The target is a DUF4224 domain-containing protein from Luteibacter.

Target sequence: MALFLTRDELVEISDRKQRAKVAAWLTANGYRFEIAADGWPRVLRAAVEAKLMPTSGKRTIQRKEPDFSAYGTSTKAA

Starting nanobody (VHH), numbered sequentially along the chain: QVQLVETGGGLVQAGGSLRLSCATSGFTSSLIYAGWYRQAPGKERELVASISPFGRTDYADSVKGRFTISRDNAKNTISLEMNSLKPDDTAVYYCNIREPADADKDNWGQGTQVTVSS

A model of the two together, with the target as the first chain:
């Protein structure tokens, strides 16, 4: 599949329709990119996935609770 | 404001099937990461299945071949089809999304209980 986001995907990810505003959005949100000959940013699909996927820190994915405790589930039913 | 509502949990006998659904709203892009997590009593929340913004799926080894994650952008729904359920699958299941505009923030639903009896 394509290595870089398509123009439609760039518009979708940023909710911007102008290439300059798309580039500004990418900068503001910490995405690396290069400017292509047509003036549109080139962003790797892999970079988007890497930024969105949970990294090794499954334990950093917590609800706002101060100390996590087991919920009282009645787990086994008759 | 991002909102997630899980449905489809319940009590089922071992070997049975369930389909969980997550109704999503309030995000600005359909290019989202989505996942299903689960948490059993006394355990940490663990990733069960995920789907990338571009449709690539990943599964925990313990559920491969039994569970299927899917996304319907037209209906704003993330689903988890669970087959060949085992008692060890008993947990609260949570829907999770991350948006490109705030990729470090996890958005969680309230959870739905799945109980698998032997």
């Amino acid at each position: 599949m394509a290595l870089f986001l398509t123009r439609d995907e760039l518009v979708e990810i940023s909710d911007r329709k102008q290439r300059a505003k798309v580039a500004a959005w990418l900068t503001a949100n910490g995405y690396r990119f290069e400017i292509a000959a047509d003036g549109w940013p080139r962003v790797l699909r892999a970079a988007v996935e890497a930024k969105l996927m949970p990294t090794s820190g499954k334990r950093t994915i917590q609800r706002k609770e101060p100390d996590f405790s087991a919920y009282g589930t009645s787990t086994k039913a008759a | 404001q991002v909102q997630l509502v899980e449905t489809g949990g319940g009590l089922v006998q071992a070997g049975g099937s369930l389909r969980l659904s997550c109704a999503t709203s309030g995000f600005t892009s359909s290019l989202i990461y989505a996942g299903w997590y689960r948490q059993a009593p006394g355990k940490e929340r663990e990733l069960v299945a995920s789907i990338s913004p571009f449709g690539r799926t990943d599964y925990a080894d313990s559920v491969k071949g039994r569970f299927t994650i899917s996304r319907d952008n037209a209906k704003n729904t993330i689903s988890l089809e669970m087959n060949s359920l085992k008692p060890d699958d008993t947990a609260v299941y949570y829907c999770n999304i991350r948006e490109p505009a705030d990729a470090d923030k996890d958005n969680w639903g309230q959870g739905t209980q799945v109980t698998v009896s032997s």

All structures and binding outcomes here are computed predictions rather than measurements.

## Step 1: S30T, R98P, A101P

In the binder's CDR1, Ser30 hydrogen-bonds to target Glu12 through both side chain and backbone. In CDR3, Arg98 hydrogen-bonds to the backbone of target Leu52 and Met53, while Ala101 only grazes target Trp25 and Asn29. Following S30T, R98P and A101P, the binder is predicted to bind far less tightly.

No reliable binding pose emerges. Proline cannot replace arginine's hydrogen bonds, and new prolines on either side of binder Pro100 may distort CDR3, although the three effects cannot be separated. The starting design remains the current lead.

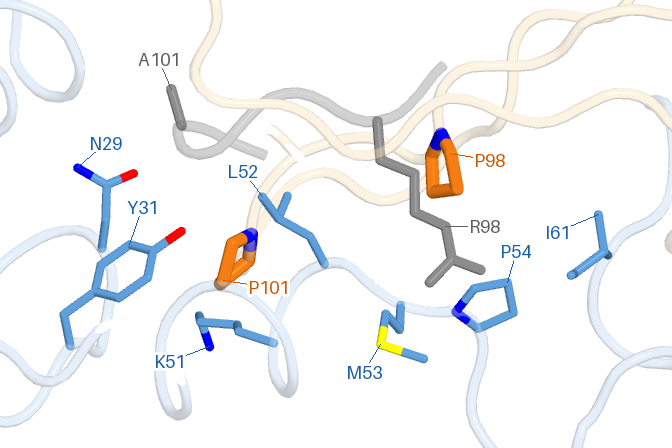
R98P and A101P are laid onto the earlier pose near target Asn29, Leu52 and Met53, with old side chains gray, new ones orange and target residues blue. These views use one predicted model apiece and draw its polar contacts as dashes; the text counts only contacts that most of the models share.

## Step 2: P100L

Binder Pro100 rests against target Ile13 and Trp25, and its backbone hydrogen-bonds to target Tyr31. With P100L, predicted binding weakens sharply.

The variant cannot be placed on the target with confidence. Leucine is hydrophobic like its surroundings, so the trouble may lie in its branched shape or its effect on the loop. Proline stays.

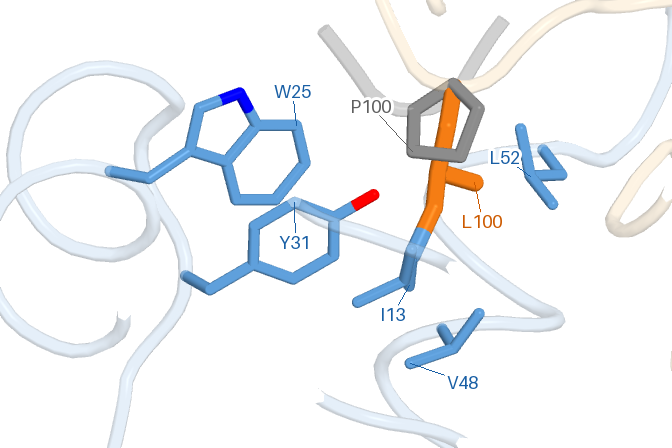
P100L is shown with target Ile13, Trp25 and Tyr31.

## Step 3: S29Y, S30K, P100A

Binder Ser29 and Ser30 both hydrogen-bond to target Glu12, the former to its backbone, while Pro100 meets target Ile13, Trp25 and Tyr31. With S29Y, S30K and P100A introduced, predicted affinity falls.

The binder shifts. Its Tyr29 finds no stable partner, Lys30 merely leans on target Glu12, and Ala100 keeps target Ile13 and Tyr31 but loses Trp25. The missing CDR1 hydrogen bonds are a plausible cost, and the set is dropped.

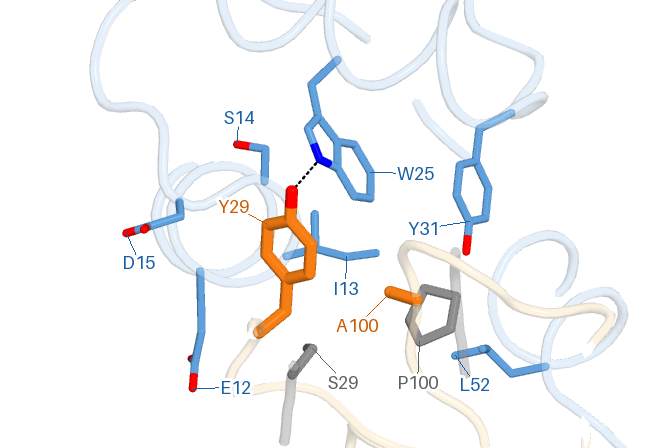
P100A and S29Y are shown with target Glu12, Ile13, Trp25 and Tyr31.

## Step 4: T28I, S29K, A103P

Here T28I, S29K and A103P are examined. In CDR1, Thr28 brushes target Glu12 and Ser29 bonds to that residue's backbone; in CDR3, Ala103 lies against target Lys51 and Leu52. Predicted binding is essentially unaffected.

In a shifted pose, binder Lys29 contacts target Glu12 and Ile13 and forms a salt bridge with Asp15. However, binder Ile28 makes no lasting contact, and Pro103 retains only target Lys51. Gains and losses may cancel, and the current lead stands.

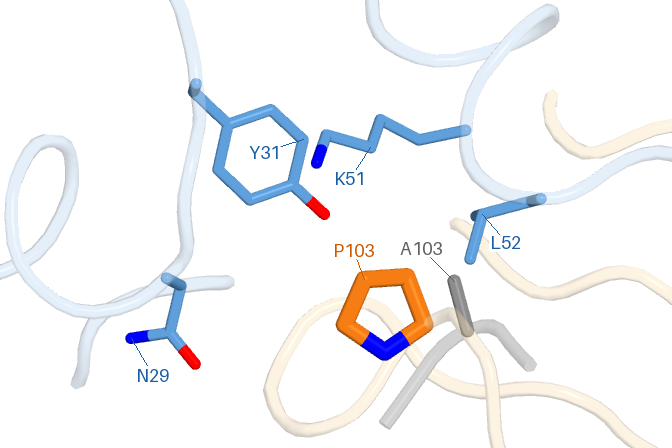
A103P is shown with target Asn29, Tyr31, Lys51 and Leu52.

## Step 5: T28R, P100A

T28R replaces the threonine that skims target Glu12, and P100A removes the ring lying against target Ile13 and Trp25. Predicted affinity improves over the current lead.

Binder Arg28 hydrogen-bonds to the backbone of target Ile13, while Ala100 preserves the Ile13 contact and the backbone bond to target Tyr31. As the pose adjusts, binder Leu31 reaches target Leu5 and binder Tyr33 reaches target Glu49, though Ser29 trades its hydrogen bond to target Glu12 for simple packing. Arginine's long reach plausibly helps, but neither substitution is tested alone. Both are carried forward.

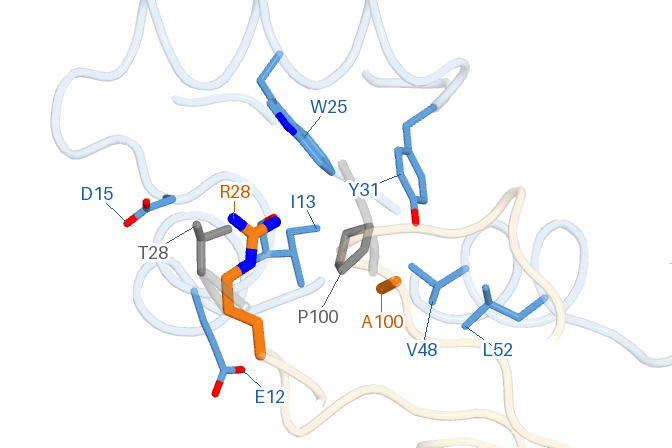
P100A and T28R are shown with target Glu12, Ile13, Asp15 and Tyr31.

## Step 6: S29L, D106T

Binder Ser29 now sits against target Glu12 and Ile13, whereas Asp106 in CDR3 has no consistent target partner. Consider S29L with D106T, a pair expected to worsen binding greatly.

There is no dependable pose to interpret. Leucine may fit poorly beside the charged target Glu12, or losing Asp106 may alter CDR3. Neither substitution is kept.

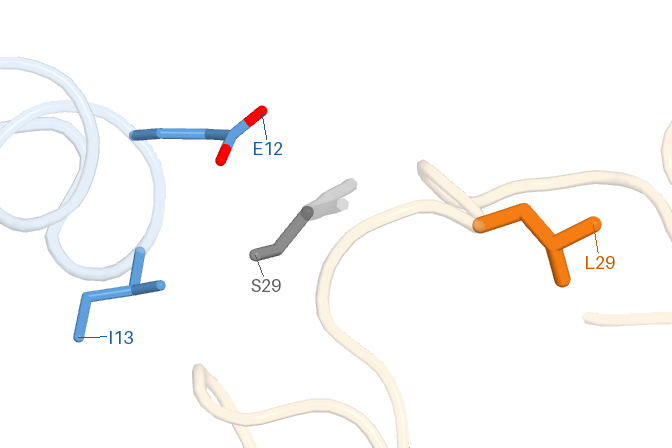
S29L is laid onto the earlier pose beside target Glu12 and Ile13.

## Step 7: Y33G

Tyr33 in CDR1 spreads across target Glu49, Leu52, Met53 and Pro54. Following Y33G, the binder is predicted to hold the target much less tightly.

Gly33 scarcely reaches target Leu52. The binder moves and picks up other contacts, but its Arg28 loses the bond to target Ile13. This single substitution suggests that the aromatic ring both covers a largely hydrophobic patch and positions the rest of CDR1. Tyrosine stays.

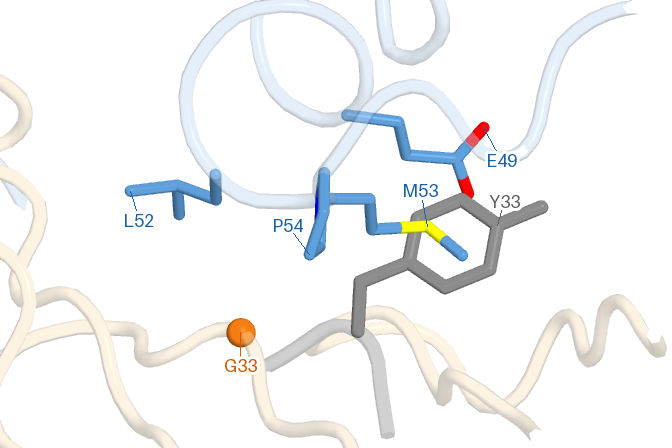
Y33G is shown with target Glu49, Leu52, Met53 and Pro54.

## Step 8: S30Q, P53K

Binder Ser30 hydrogen-bonds to target Glu12, and Pro53 in CDR2 lightly touches target Val48, Glu49 and Leu52. With S30Q and P53K, modelled binding weakens severely.

No convincing complex forms. Glutamine may be too long to reproduce serine's bonding, while lysine removes a backbone constraint and brings charge near hydrophobic side chains. Either could be responsible, and both are discarded.

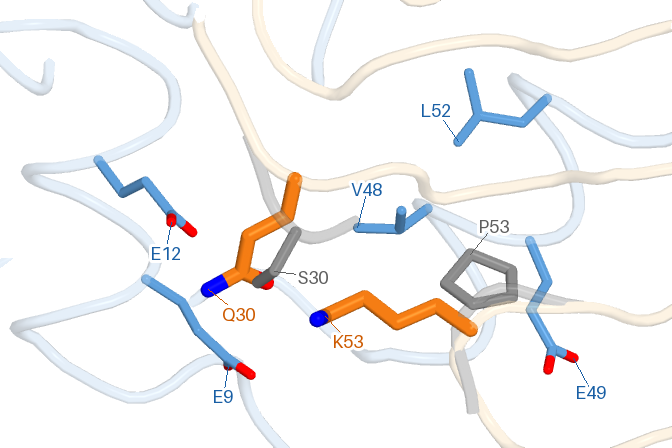
S30Q and P53K are laid onto the earlier pose near target Glu12, Val48, Glu49 and Leu52.

## Step 9: S29A

S29A removes just the hydroxyl from the binder serine that contacts target Glu12 and Ile13. With it introduced, computed affinity falls.

Ala29 only skims those two residues. Serine makes no hydrogen bond to the target in the current lead, so its hydroxyl may instead provide a closer fit or support the loop's shape. Ser29 is retained.

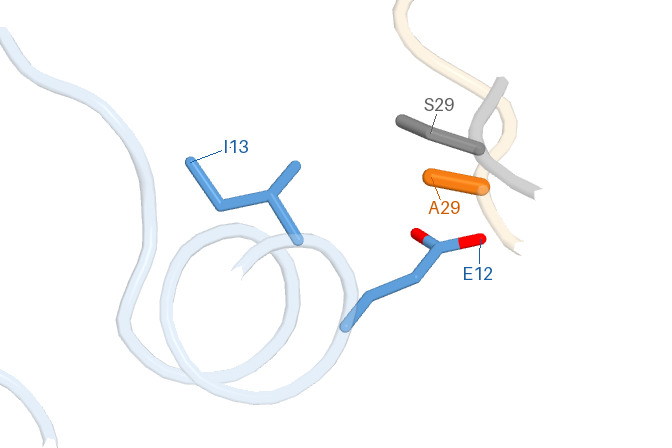
S29A is shown with target Glu12 and Ile13.

## Step 10: E99S

Here E99S is examined, at a CDR3 position where glutamate has only marginal contact with target Leu52. Predicted binding is enhanced.

Ser99 is just as peripheral. Elsewhere, binder Arg28 gains contact with target Asp15, and Arg98 loses its bond to the backbone of target Met53. These contacts do not clearly explain the gain; a small, neutral, polar residue may simply suit the loop. E99S joins the current lead.

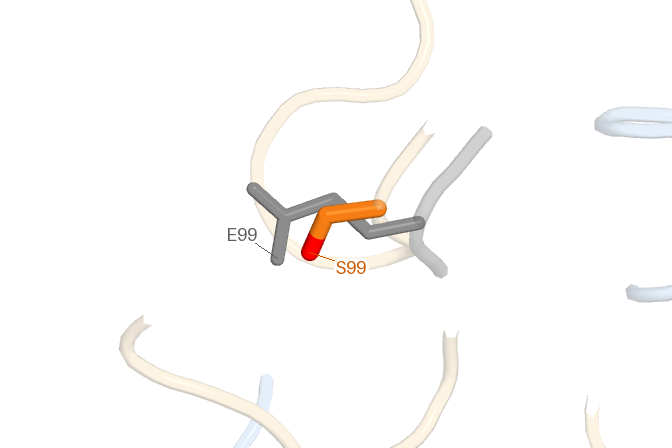
E99S is shown with no target residue near enough to draw.

## Step 11: R98T, S99Y

R98T replaces an arginine that lies against target Leu52 and bonds to its backbone, although it is close to the similarly charged target Arg59. S99Y enlarges a side chain that hardly meets Leu52. Predicted affinity is greatly diminished versus the current lead.

Binder Thr98 still contacts target Leu52 but lacks the hydrogen bond, and Tyr99 gains nothing. The pose shifts, and binder Arg28 loses its hold on target Glu12, Ile13 and Asp15. A change in CDR3 thus appears able to dislodge CDR1. The pair is dropped.

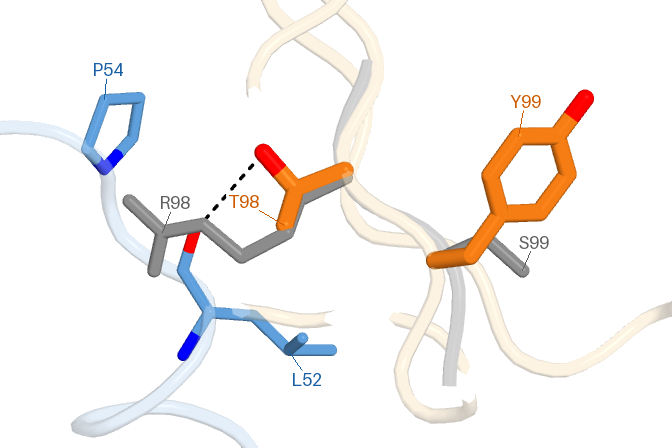
R98T and S99Y are shown near target Leu52 and Pro54, with the old binder laid onto the new pose.

## Step 12: S50G, F54W, D106P

In CDR2, Ser50 grazes target Pro54, and Phe54 nestles among target Leu5, Arg45, Val48 and Glu49. Binder Asp106 now brushes target Arg59 and Arg63. Consider S50G, F54W and D106P, which together are expected to worsen binding.

Trp54 keeps phenylalanine's partners and adds a hydrogen bond to target Glu9. Yet binder Gly50 and Pro106 make no stable contacts, and the shifted Tyr33 loses target Glu49. Glycine loosens a backbone and proline restricts it, which might outweigh any local gain. The current lead is unchanged.

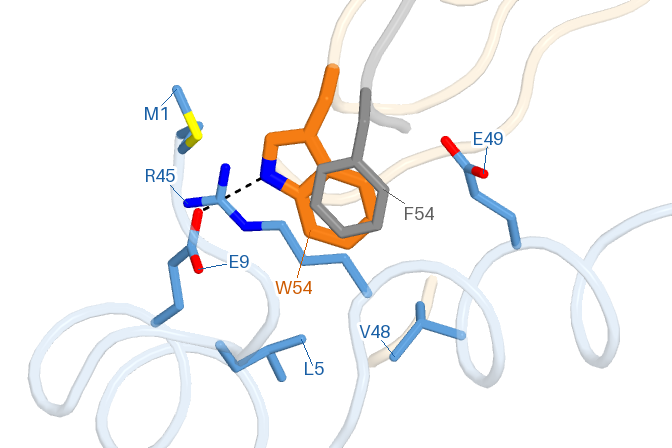
F54W is shown with target Leu5, Glu9, Arg45, Val48 and Glu49.

## Step 13: I32F, F54Y, A103P

Ile32 in CDR1 has no regular target contact, binder Phe54 meets target Leu5, Arg45, Val48 and Glu49, and Ala103 touches target Lys51. Following I32F, F54Y and A103P, the binder is predicted to bind more tightly.

In the new pose, binder Phe32 just reaches target Leu52, Tyr54 lies against target Met1, Arg45 and Glu49, and Pro103 contacts target Asn29, Tyr31 and Lys51. The gain comes despite binder Ser30 losing its bonds to target Glu12. Tyrosine may suit its partly charged surroundings, and proline may broaden the CDR3 contact, although it did not in step 4. All three are carried forward, with no way to divide the credit.

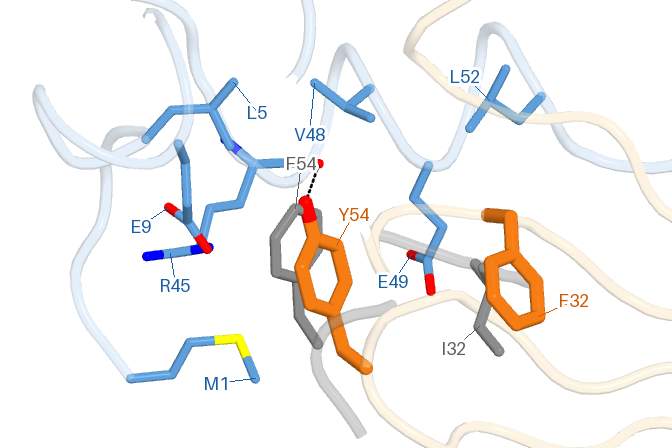
F54Y and I32F are shown with target Met1, Arg45, Glu49 and Leu52.

## Step 14: Y54E, R56K, A100W

In CDR2, Tyr54 contacts target Met1, Arg45 and Glu49, and Arg56 forms a salt bridge with that glutamate. Binder Ala100 meets target Ile13 and Tyr31. With Y54E, R56K and A100W, predicted binding weakens.

The new contacts look attractive: Glu54 pairs with target Arg45, Lys56 keeps the salt bridge, and Trp100 reaches target Leu5, Ile13, Val48 and Leu52. But the binder moves, separating its Ser52 from target Glu49 and its Leu31 from target Leu5. Added bulk or the lost tyrosine ring may disrupt more than the new contacts repay. None is kept.

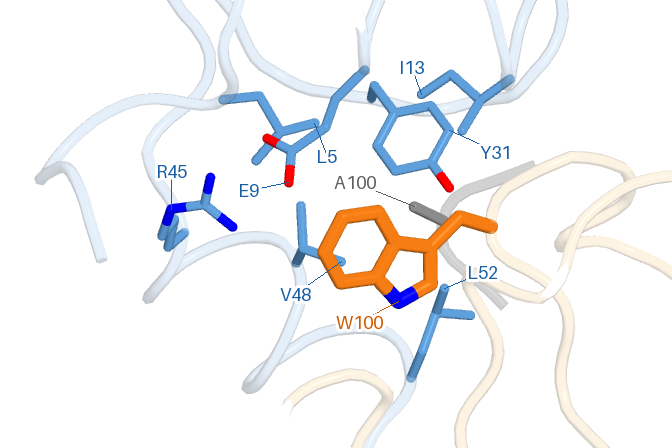
A100W is shown with target Leu5, Ile13, Tyr31, Val48 and Leu52.

## Step 15: S99V

Binder Ser99 makes only glancing contact with target Leu52. With S99V introduced, predicted affinity falls.

Valine is equally remote, but the pose shifts. Binder Asp104 gains a salt bridge with target Lys51, while Arg28 loses its bond to the backbone of target Ile13. The effect is probably indirect, perhaps through valine's branching changing the loop's preferred shape. Serine stays.

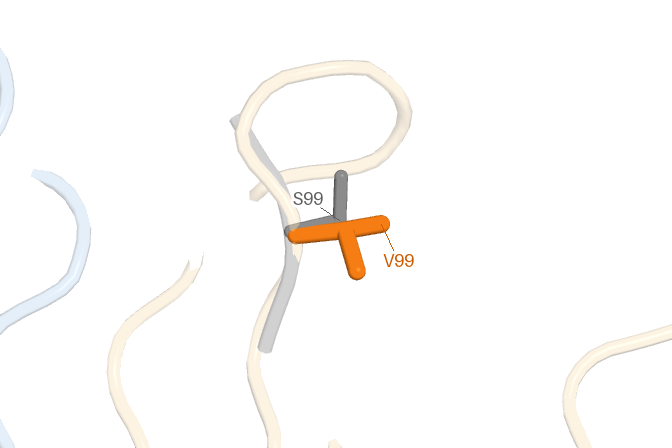
S99V is shown with no target residue close enough to appear.

## Step 16: R28Y, R98L

Here R28Y and R98L are examined. Binder Arg28 bonds to the backbone of target Glu12 and Ile13 and rests on Asp15, while Arg98 contacts target Leu52 and Arg59. Predicted binding is greatly diminished.

Leu98 keeps both contacts without the like-charge pairing, but Tyr28 only brushes target Glu12. Binder Leu31 also loses target Leu5, although Ser30 regains a bond to Glu12. Losing the Arg28 hydrogen bonds is the likelier cause, though R98L may contribute. Both arginines stay.

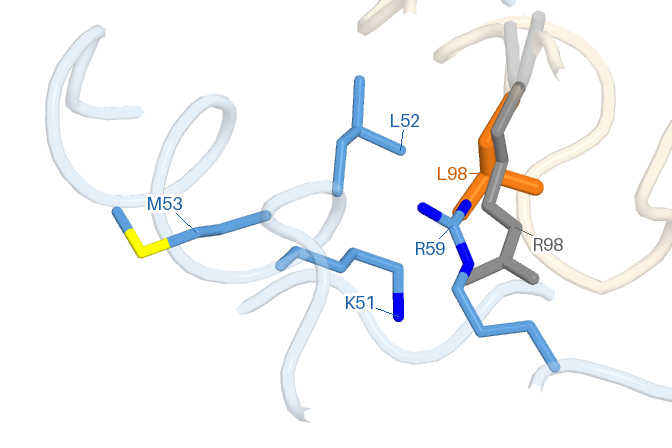
R98L is shown with target Lys51, Leu52, Met53 and Arg59.

## What the target wants

The best design comes from step 13 and carries T28R, I32F, F54Y, E99S, P100A and A103P. It is predicted to bind far better than the starting nanobody, with a confidently modelled interface.

Final sequence: QVQLVETGGGLVQAGGSLRLSCATSGFRSSLFYAGWYRQAPGKERELVASISPYGRTDYADSVKGRFTISRDNAKNTISLEMNSLKPDDTAVYYCNIRSAADPDKDNWGQGTQVTVSS

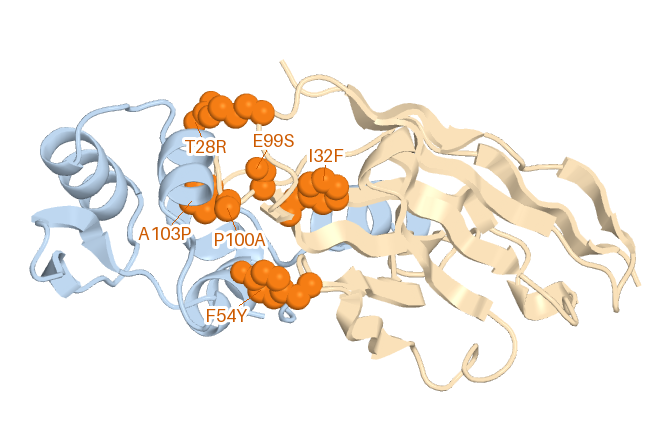
The whole final complex is shown with the target pale blue, the binder pale orange and side chains that differ from the start as orange spheres.

The predictions favor a binder that holds the target around Glu12 and Ile13 while covering its surface from Arg45 to Pro54. At the first patch, they favor a long hydrogen-bond donor, binder Arg28, supported by serine over alanine at 29 and the hydrophobic Leu31. At the second, binder Tyr33 has the clearest support, joined by an aromatic ring at 54 and by Ser52 and Arg56 as polar partners for target Glu49. In CDR3, the favored combination is Arg98, a small polar Ser99, a compact Ala100 whose backbone bonds to target Tyr31, and Pro103, though only the serine's benefit is isolated.

The predictions argue against stripping the ring from binder position 33, or placing leucine at 100 or valine at 99. Every combination that replaces Arg28, Ser30 or Arg98 also fares worse. An added salt bridge or a larger hydrophobic side chain is not enough by itself, so each new contact needs weighing against what the binder loses elsewhere when its pose shifts.